# Shaping an antibody against a Roadblock/LAMTOR2 domain

A lysine on a short loop, close to a tyrosine from a nearby helix, marked this site on the Roadblock/LAMTOR2 domain-containing protein of Nitrososphaerota. The binder was an antibody Fv. Every structure here was modeled, and every outcome is a prediction drawn from those models rather than a measurement.

Target sequence: MSRQHSPLDVCNQILEMDDSIRFVGRIKDKKVVAFARNTSKTPLLDSELGNMAHYWASIKAGVEEMFDGPLGKTNWMITAKEYVKLVTLFLDDGLLIFSLEVEADHDSIIKQIQNLNLSL

Starting design: VH: QVQLVQSGAEVKKPGASVKVSCKASGYIFLLDLINWMRQAPGQGLEWMGWIDRGDGDTKYADKFQGRVTFTLDTSISTAYMELSRLRSDDTAVYYCARERGLKLYFDYWGQGTLVTVSS VL: DVVMTQSPLSLPVTLGQPASISCRSSQSLLLGDGVYLLHWYLQKPGQSPQLLIYKASNRASGVPDRFSGSGSGTDFTLKISRVEAEDVGVYYCMQSLYYPYTFGQGTKLEIK

Predicted complex (target, then binder):
């Protein structure tokens, strides 16, 4: 098989690409199907807030669809917080959500993830 | 306090449709999902799908796709499940249950609605 | 579909004694980071189900500490340290990692 065949394997592979990646989550059909985090870093959100952050990302992604006609499909979104950057990458069958250290080069990391030829 | 109150029992003939209501009260936060389950007499539980009260999106278990429809009336905080082309093996108690914020478990359940399908 | 297999299906227990219910899934229920999407519900006689344990080991609000959940991968256990009369009913495990969400067959706990 030329690509990762489980969502959890994909999350772990992405997490290992760069030490600045704090966590990776995969969403399909409004459900978190896999999650991985860098265990060397202290979580910024407890599990309840983490669940809500995934839910809010799904809602924001759905709202973006209203602009797809004139602007084309959304590739990714980023929210820059004081202590972290949250990235939502749009896939054909859902979302990939990951967080980065504020000093991370998000453009470079996003390109690397896109080059993994992730399954949909 | 959170309550999910369902409509009363129904008796239907094969081929008919049934619409069960589930009214939510005791909380004002509307970003939740209403999941639907059923339980045939003396049997276990079966998940039918959900409706997201935040945006009206739905997910149906493949077994029920094409026969079940979930809808909302947000003005009265009520979710509906309509099951069409009823068969005798659709006889069951139908439950609605709340799932907050995609937590993936159900914290409150309605009291259940018995639907009996007989010729 | 993920098959959830409970054992035993019938569990007569003497009051005050421990009880243990097993739930096995046909696939791993690991979401990630040690979190398993396996939940336990109790359906008391004549009532709708109520949440006991979520994410394998977390007690729901108001659930007595005599209830505990454990397990990983595909094997999960619900334990009651001292059975009381109010614990009578049918216990169901449910997985929510894969669509459709699926339940075990149920374990009927009764006092002998």
């Amino acid at each position: 098989m030329s690509r990762q065949h489980s969502p959890l394997d994909v999350c772990n592979q992405i997490l290992e690409m760069d030490d600045s990646i704090r966590f990776v989550g995969r969403i399909k059909d409004k459900k978190v199907v896999a999650f991985a985090r860098n265990t060397s870093k202290t979580p910024l959100l407890d599990s309840e807030l983490g669940n809500m952050a995934h839910y809010w990302a799904s809602i924001k992604a759905g709202v973006e669809e209203m602009f797809d006609g004139p602007l084309g499909k959304t590739n990714w979104m980023i929210t820059a917080k004081e202590y972290v950057k949250l990235v939502t990458l749009f896939l054909d069958d859902g979302l990939l959500i990951f967080s980065l250290e504020v000093e991370a080069d998000h453009d470079s990391i996003i390109k690397q993830i896109q080059n993994l030829n992730l399954s949909l | 306090q959170v309550q999910l109150v369902q409509s009363g029992a129904e008796v239907k003939k094969p081929g008919a449709s049934v619409k069960v209501s589930c009214k939510a009260s005791g909380y004002i936060f509307l970003l939740d999902l209403i999941n639907w389950m059923r339980q045939a007499p003396g049997q276990g539980l079966e998940w039918m799908g959900w409706i997201d009260r935040g945006d009206g999106d739905t997910k149906y278990a493949d077994k029920f796709q094409g026969r079940v429809t979930f809808t909302l009336d947000t003005s009265i905080s009520t979710a509906y499940m309509e099951l069409s082309r009823l068969r005798s093996d659709d006889t069951a108690v139908y439950y609605c249950a709340r799932e907050r914020g995609l937590k993936l478990y159900f914290d409150y359940w309605g009291q259940g609605t018995l639907v009996t399908v007989s010729s | 579909d993920v098959v959830m297999t409970q054992s035993p299906l019938s569990l007569p227990v003497t009051l005050g004694q421990p009880a243990s219910i097993s739930c096995r899934s046909s696939q791993s229920l690991l979401l990630g980071d040690g979190v398993y999407l396996l939940h336990w519900y109790l359906q008391k006689p004549g009532q709708s189900p109520q949440l006991l344990i979520y994410k394998a080991s977390n007690r729901a609000s108001g659930v007595p500490d005599r209830f505990s959940g454990s397990g990983s991968g595909t094997d999960f256990t619900l334990k009651i340290s001292r059975v009381e009369a109010e614990d009578v009913g049918v216990y169901y495990c449910m997985q929510s990692l894969y669509y459709p969400y699926t339940f075990g067959q149920g374990t009927k706990l009764e006092i002998k």

Antibody residues carry H: for the heavy chain or L: for the light chain, numbered sequentially along each sequence rather than by an antibody scheme. Residues without a prefix belong to the target.

At the start, that lysine, K30, formed salt bridges with H:D52 and H:D55, while the heavy chain also covered Y55 on the helix. Both chains met at K31, and the light chain followed the strand from there to R37. Each variant was built on, and compared with, the best design so far, called the current lead.

## The strand and the helix face

L:D33F underperformed the starting design in silico and was dropped. The CDR-L1 aspartate had rested against F35 and formed a salt bridge with R37. The variant could not be placed reliably on the target, plausibly because phenylalanine offers no negative charge to pair with the arginine.

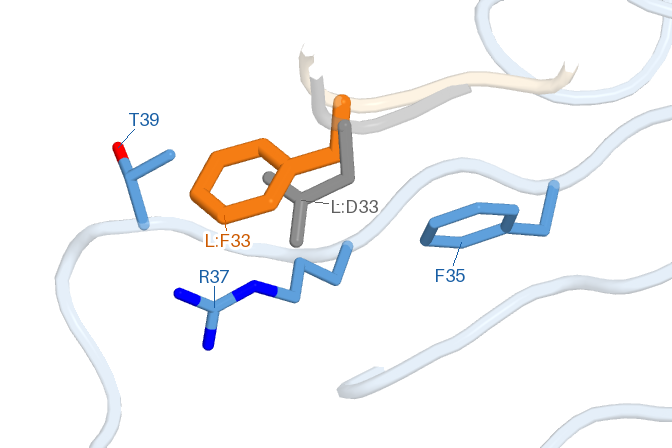
L:D33F is shown near F35, R37 and T39, with the old side chain gray, the new one orange and target residues blue. Throughout, dashed lines are the polar contacts of just the one model drawn; only those that persist from model to model count as bonds in the text.

H:L31N/H:L33F, in CDR-H1, was computed to be favorable and became the current lead. H:N31 lay against M52 and Y55, where leucine had met Y55 and W56. H:F33 reached K30 and Y55 from a position that had lacked stable contact. Nearby, H:D57 gained K30, and H:L102 exchanged K30 for H54. An aromatic ring suits both a tyrosine and the hydrocarbon stem of a lysine, but neither mutation was tested alone.

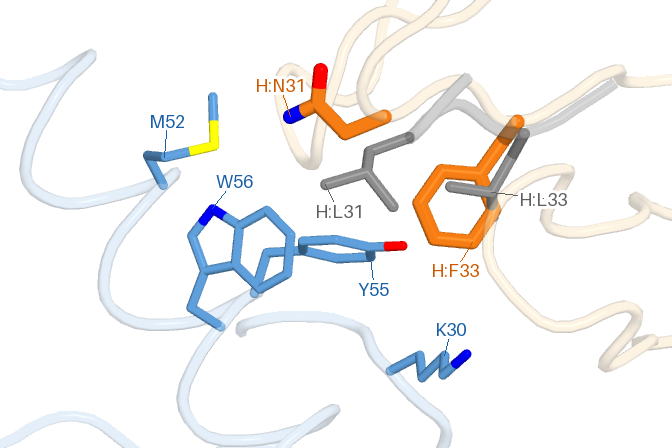
H:L31N/H:L33F is shown with K30, M52, Y55 and W56.

L:Y101H made no appreciable difference in silico and was not kept. Histidine lost the CDR-L3 tyrosine's contact with K31, and L:L97 and L:Y99 also let go of that lysine. The heavy chain may have compensated, since H:F33 now touched K31 and H:E99 formed a salt bridge with it.

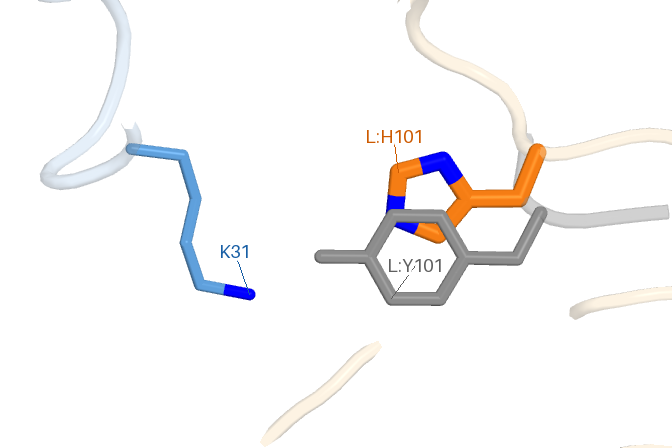
L:Y101H is shown beside K31.

## Between the loop and the helix

H:G54V/H:L102F outperformed the current lead in silico and replaced it. In CDR-H2, glycine had only grazed Y55, whereas valine covered Y55, W56 and I59. In CDR-H3, phenylalanine kept leucine's contacts with H54 and Y55 and extended to K30, K31 and V32. Burying more nonpolar surface probably outweighed the loss of H:N31 against M52 and L:Y101 against K31, although the gain belonged to the pair.

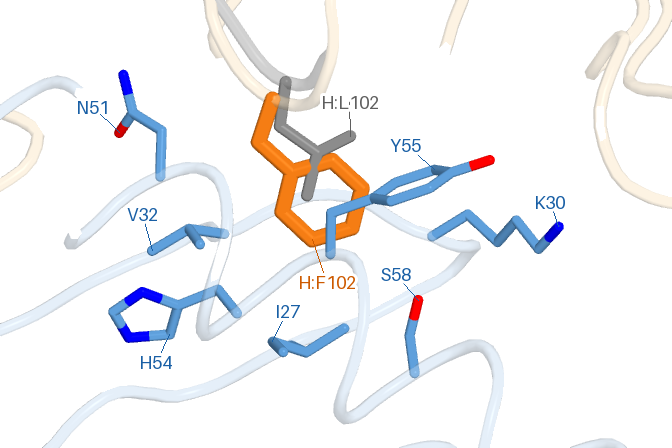
H:L102F is shown among I27, K30, V32, H54, Y55 and S58.

With H:F33W, the computed result was about level, so phenylalanine stayed. The larger ring added K31 to the existing K30 and Y55 contacts, and H:W50 reached D29. However, H:V54 lost W56 and H:D57 lost K30, suggesting that extra bulk merely redistributed the packing.

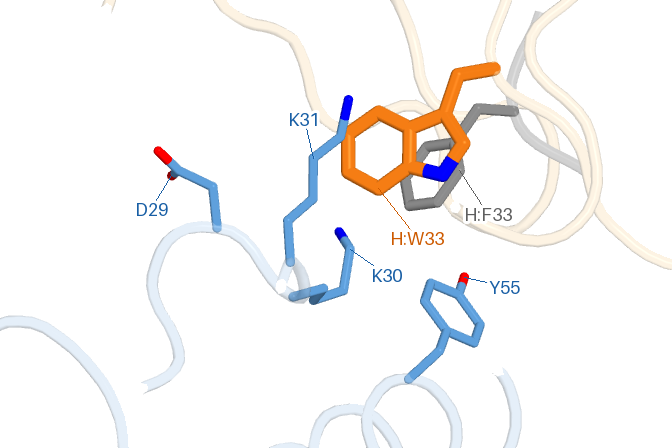
H:F33W is shown with D29, K30, K31 and Y55.

H:F102V/L:Y98F was computed to be strongly unfavorable and was discarded. H:F102 had spanned the space from K30, K31 and V32 to H54 and Y55, while L:Y98 in CDR-L3 had only brushed K31. No dependable model of the complex emerged. Valine may have been too short to bridge that space, though the light-chain mutation could also have contributed.

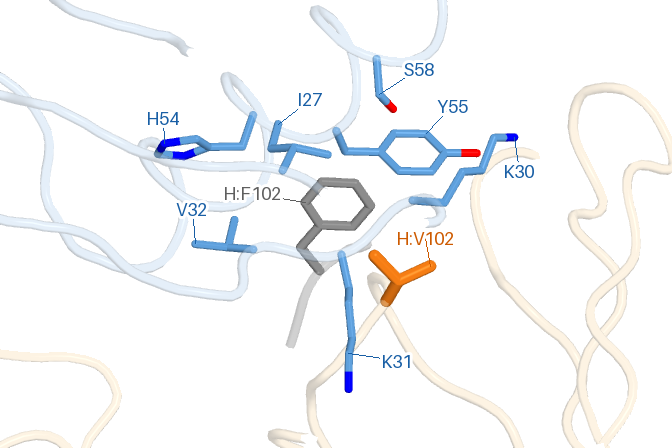
H:F102V is overlaid on the earlier design's pose, near I27, K30, V32, H54 and Y55.

H:D55N/H:F102L roughly matched the current lead in silico and was not adopted. Asparagine gave up the CDR-H2 salt bridge and only skimmed K30 and I59, while leucine drew back to H54 and Y55. H:V54 lost W56 and H:D57 lost K30, although L:Y101 regained K31. The contacts did not explain why these losses cost so little. Apparently, neither the charge at H:55 nor the ring at H:102 was indispensable.

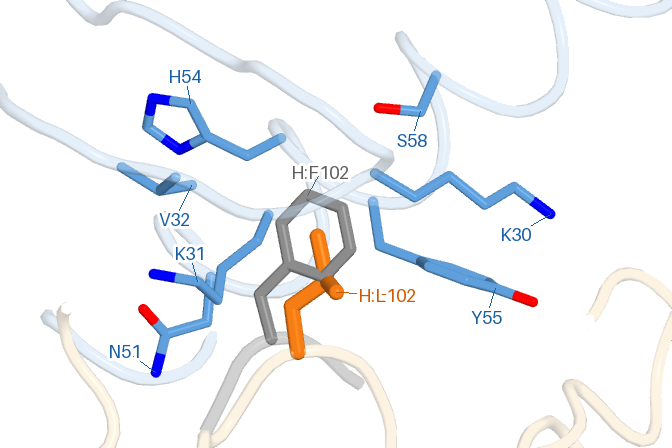
H:F102L is shown with K30, K31, V32, H54 and Y55.

## Around K30 and Y55

H:D52L was computed to be unfavorable, leaving the current lead in place. This CDR-H2 aspartate had paired with the charge of K30 while hydrogen bonding to and resting against Y55. Leucine scarcely reached either, and H:V54 came away from Y55 and W56. A side chain of similar shape evidently could not stand in for the carboxylate, which may also have steadied its neighbors.

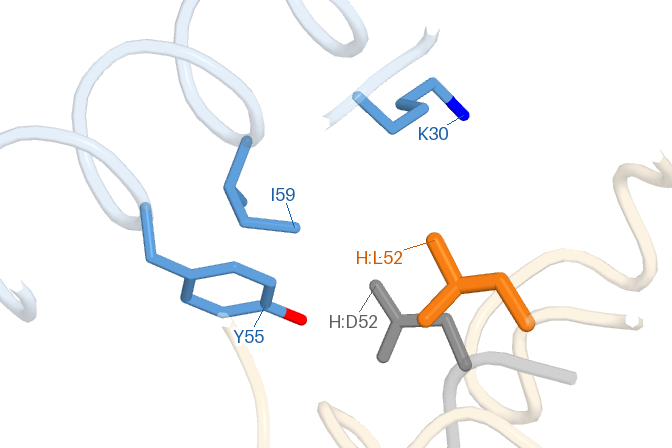
H:D52L is shown with K30, Y55 and I59.

H:F102Q underperformed by a wide margin in silico and was rejected. Phenylalanine had lain between the K30 loop and the helix, but the glutamine variant had no trustworthy placement. Since leucine had been tolerated here, the likely problem was putting a polar amide where nonpolar packing was preferred.

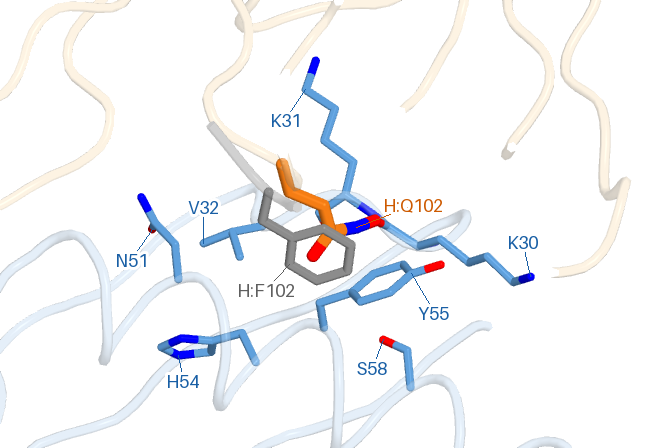
H:F102Q is shown among K30, K31, V32, H54 and Y55.

For H:D52G, the computed effect was strongly unfavorable, and aspartate was retained. Glycine made no lasting contact, so the links to K30 and Y55 vanished, and the antibody adopted a different pose. Together with the leucine result, this suggested that H:D52 helped set the orientation of the whole binder.

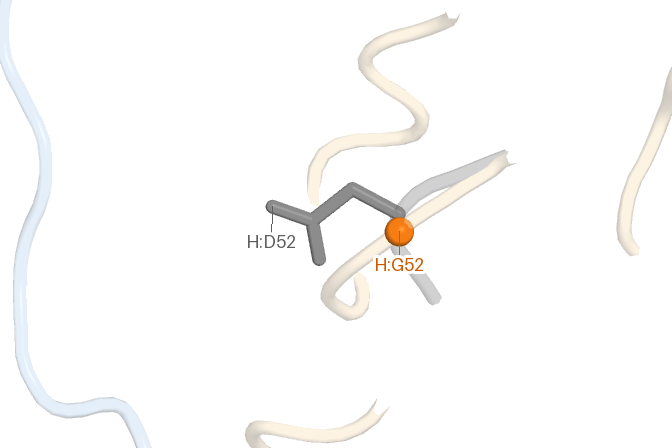
H:D52G is shown with the old binder laid onto the new pose and no target residue close enough to draw.

H:V54K/H:R100E was about neutral in silico and was not carried forward. Lysine kept only I59 from valine's patch on the helix, and H:100 in CDR-H3 had no persistent target contact with either charge. H:F102 gained M52 but lost K30 and K31. The level outcome was not obvious from these contacts, but it hinted that full coverage of the patch was optional.

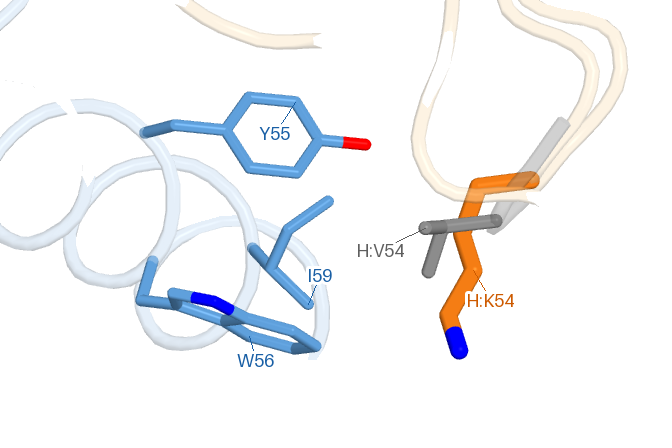
H:V54K is shown with Y55, W56 and I59.

H:D52E/L:Y101A greatly underperformed the current lead in silico and was set aside. Glutamate preserved the K30 salt bridge and the Y55 hydrogen bond but no longer lay against the tyrosine, and H:V54 lost W56. Alanine removed a marginal contact between L:Y101 and K31. The longer acid may have fitted poorly, but these modest shifts did not account for so large a drop, and neither mutation could be blamed alone.

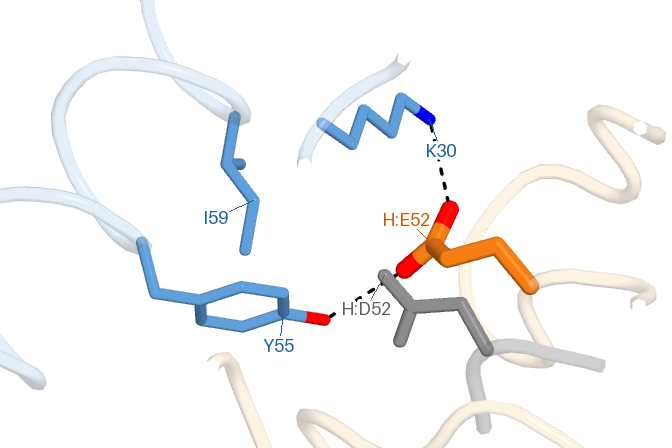
H:D52E is shown with K30, Y55 and I59.

## K31 and the surfaces on either side

H:L104S greatly outperformed the current lead in silico and took its place. The CDR-H3 leucine had simply leaned on K31, whereas serine hydrogen bonded to it. L:Y101 also regained K31, while H:F102 released it and L:V35 lost F35. A small hydroxyl-bearing side chain probably suited the lysine better, because a charged group shielded from water needs polar partners. Here a single mutation was responsible for the gain.

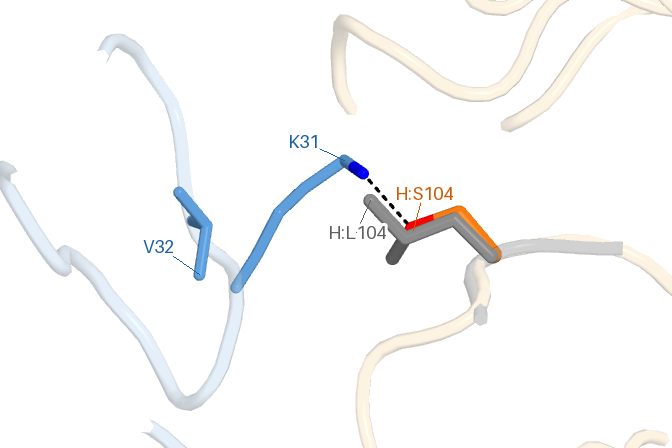
H:L104S is shown with K31 and V32.

H:D55E/L:L37Y was computed to be highly unfavorable and went no further. H:D55 had formed a salt bridge with K30, and L:L37 in CDR-L1 had sat at the fringe of K31. The variant's placement was too uncertain to assign contacts. Both replacements were larger, so crowding was possible at either position. Loss of the salt bridge alone seemed an unlikely cause, given the earlier tolerance of asparagine at H:55.

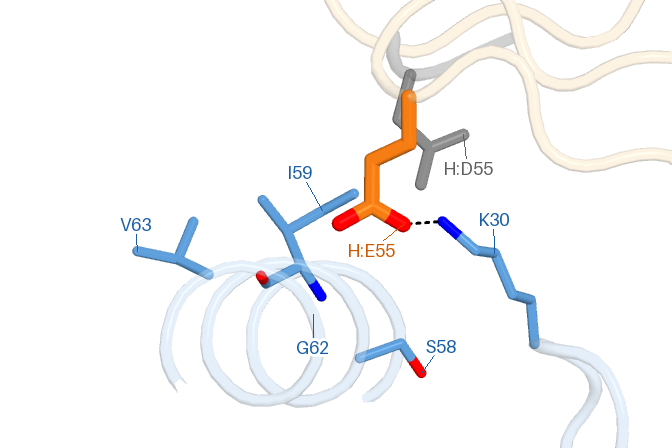
H:D55E is shown near K30, S58, I59, G62 and V63.

L:L31I/L:G34D, in CDR-L1, performed on a par with the current lead in silico and was not retained. Isoleucine lost V32 and A34 but kept V33 and F35, including the backbone hydrogen bond to F35. L:34 stayed clear of stable contact before and after. Meanwhile, L:V35 regained F35 and L:Y101 hydrogen bonded to K31. Those gains and the preserved main-chain pairing may have offset the reduced packing.

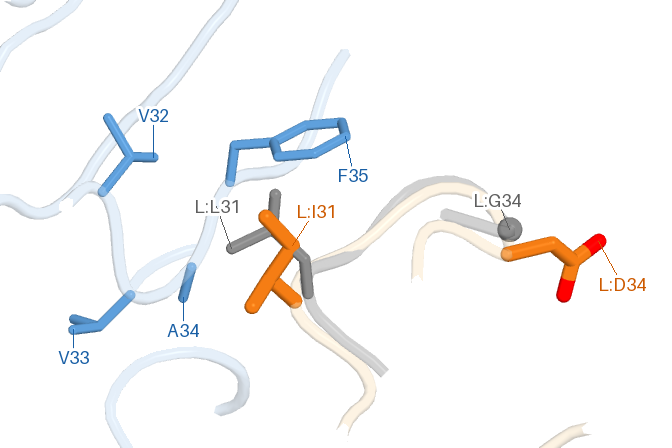
L:L31I/L:G34D is shown along V32, V33, A34 and F35.

H:F102Y underperformed in silico, so phenylalanine remained. In the current lead, the ring nestled among I27, K30, V32, H54, Y55 and S58. Tyrosine instead lay against E48, N51, M52 and Y55 and hydrogen bonded to E48, while the bond from H:S104 to K31 disappeared. The added hydroxyl seemed to draw the ring out of its pocket, at a cost that the new hydrogen bond did not repay.

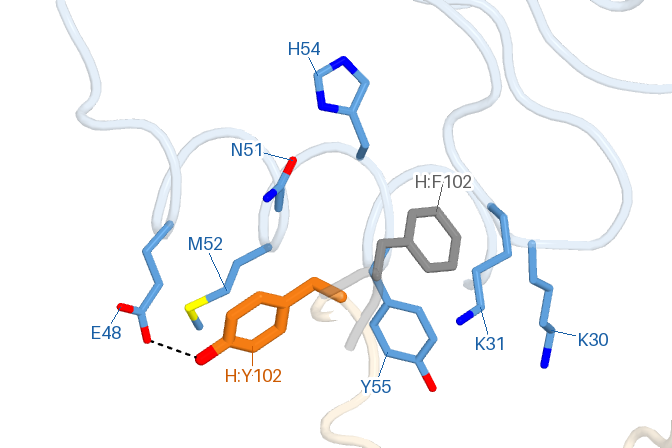
H:F102Y is shown with K30, K31, E48, N51, M52, H54 and Y55.

## The interface as a whole

The best design carried H:L31N/H:L33F/H:G54V/H:L102F/H:L104S with an unchanged light chain. It far outperformed the starting design in silico, and its interface was modeled with confidence.

Final design: VH: QVQLVQSGAEVKKPGASVKVSCKASGYIFLNDFINWMRQAPGQGLEWMGWIDRVDGDTKYADKFQGRVTFTLDTSISTAYMELSRLRSDDTAVYYCARERGFKSYFDYWGQGTLVTVSS VL: DVVMTQSPLSLPVTLGQPASISCRSSQSLLLGDGVYLLHWYLQKPGQSPQLLIYKASNRASGVPDRFSGSGSGTDFTLKISRVEAEDVGVYYCMQSLYYPYTFGQGTKLEIK

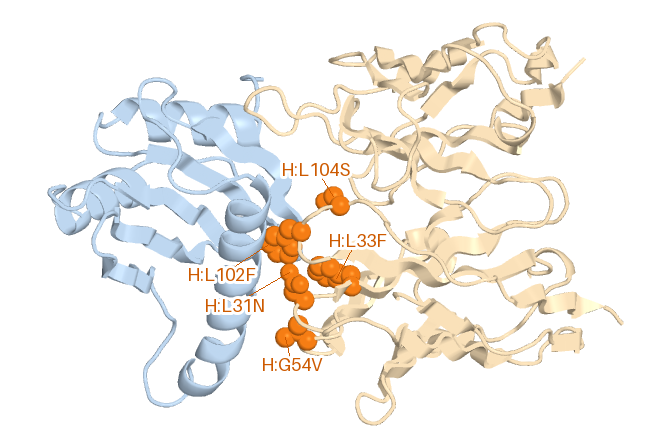
The final complex is shown with the target pale blue, the binder pale orange and side chains that differ from the start as orange spheres.

The predictions favored polar partners for the target's lysines. K30 was met by aspartates at H:52, H:55 and H:57. Every variant that replaced H:D52 fared worse, whereas H:55 accepted asparagine in a paired change. Beside K31, serine at H:104 was strongly preferred to leucine.

Toward Y55 and its helix, the predictions favored a sizable nonpolar side chain at H:102, either phenylalanine or leucine. An aromatic ring at H:33, asparagine at H:31 and valine at H:54 each arrived in a favorable pair, so their individual value was less certain. Along the strand, the models supported aspartate at L:33 facing R37, and an aliphatic residue at L:31 with its backbone paired to F35.

The changes to avoid, by these predictions, were hydrophobic replacements for H:D52 or L:D33, glycine at H:52, and an amide or hydroxyl at H:102. Valine at H:102 and glutamate at H:52 or H:55 were also suspect, although each was seen only alongside another mutation.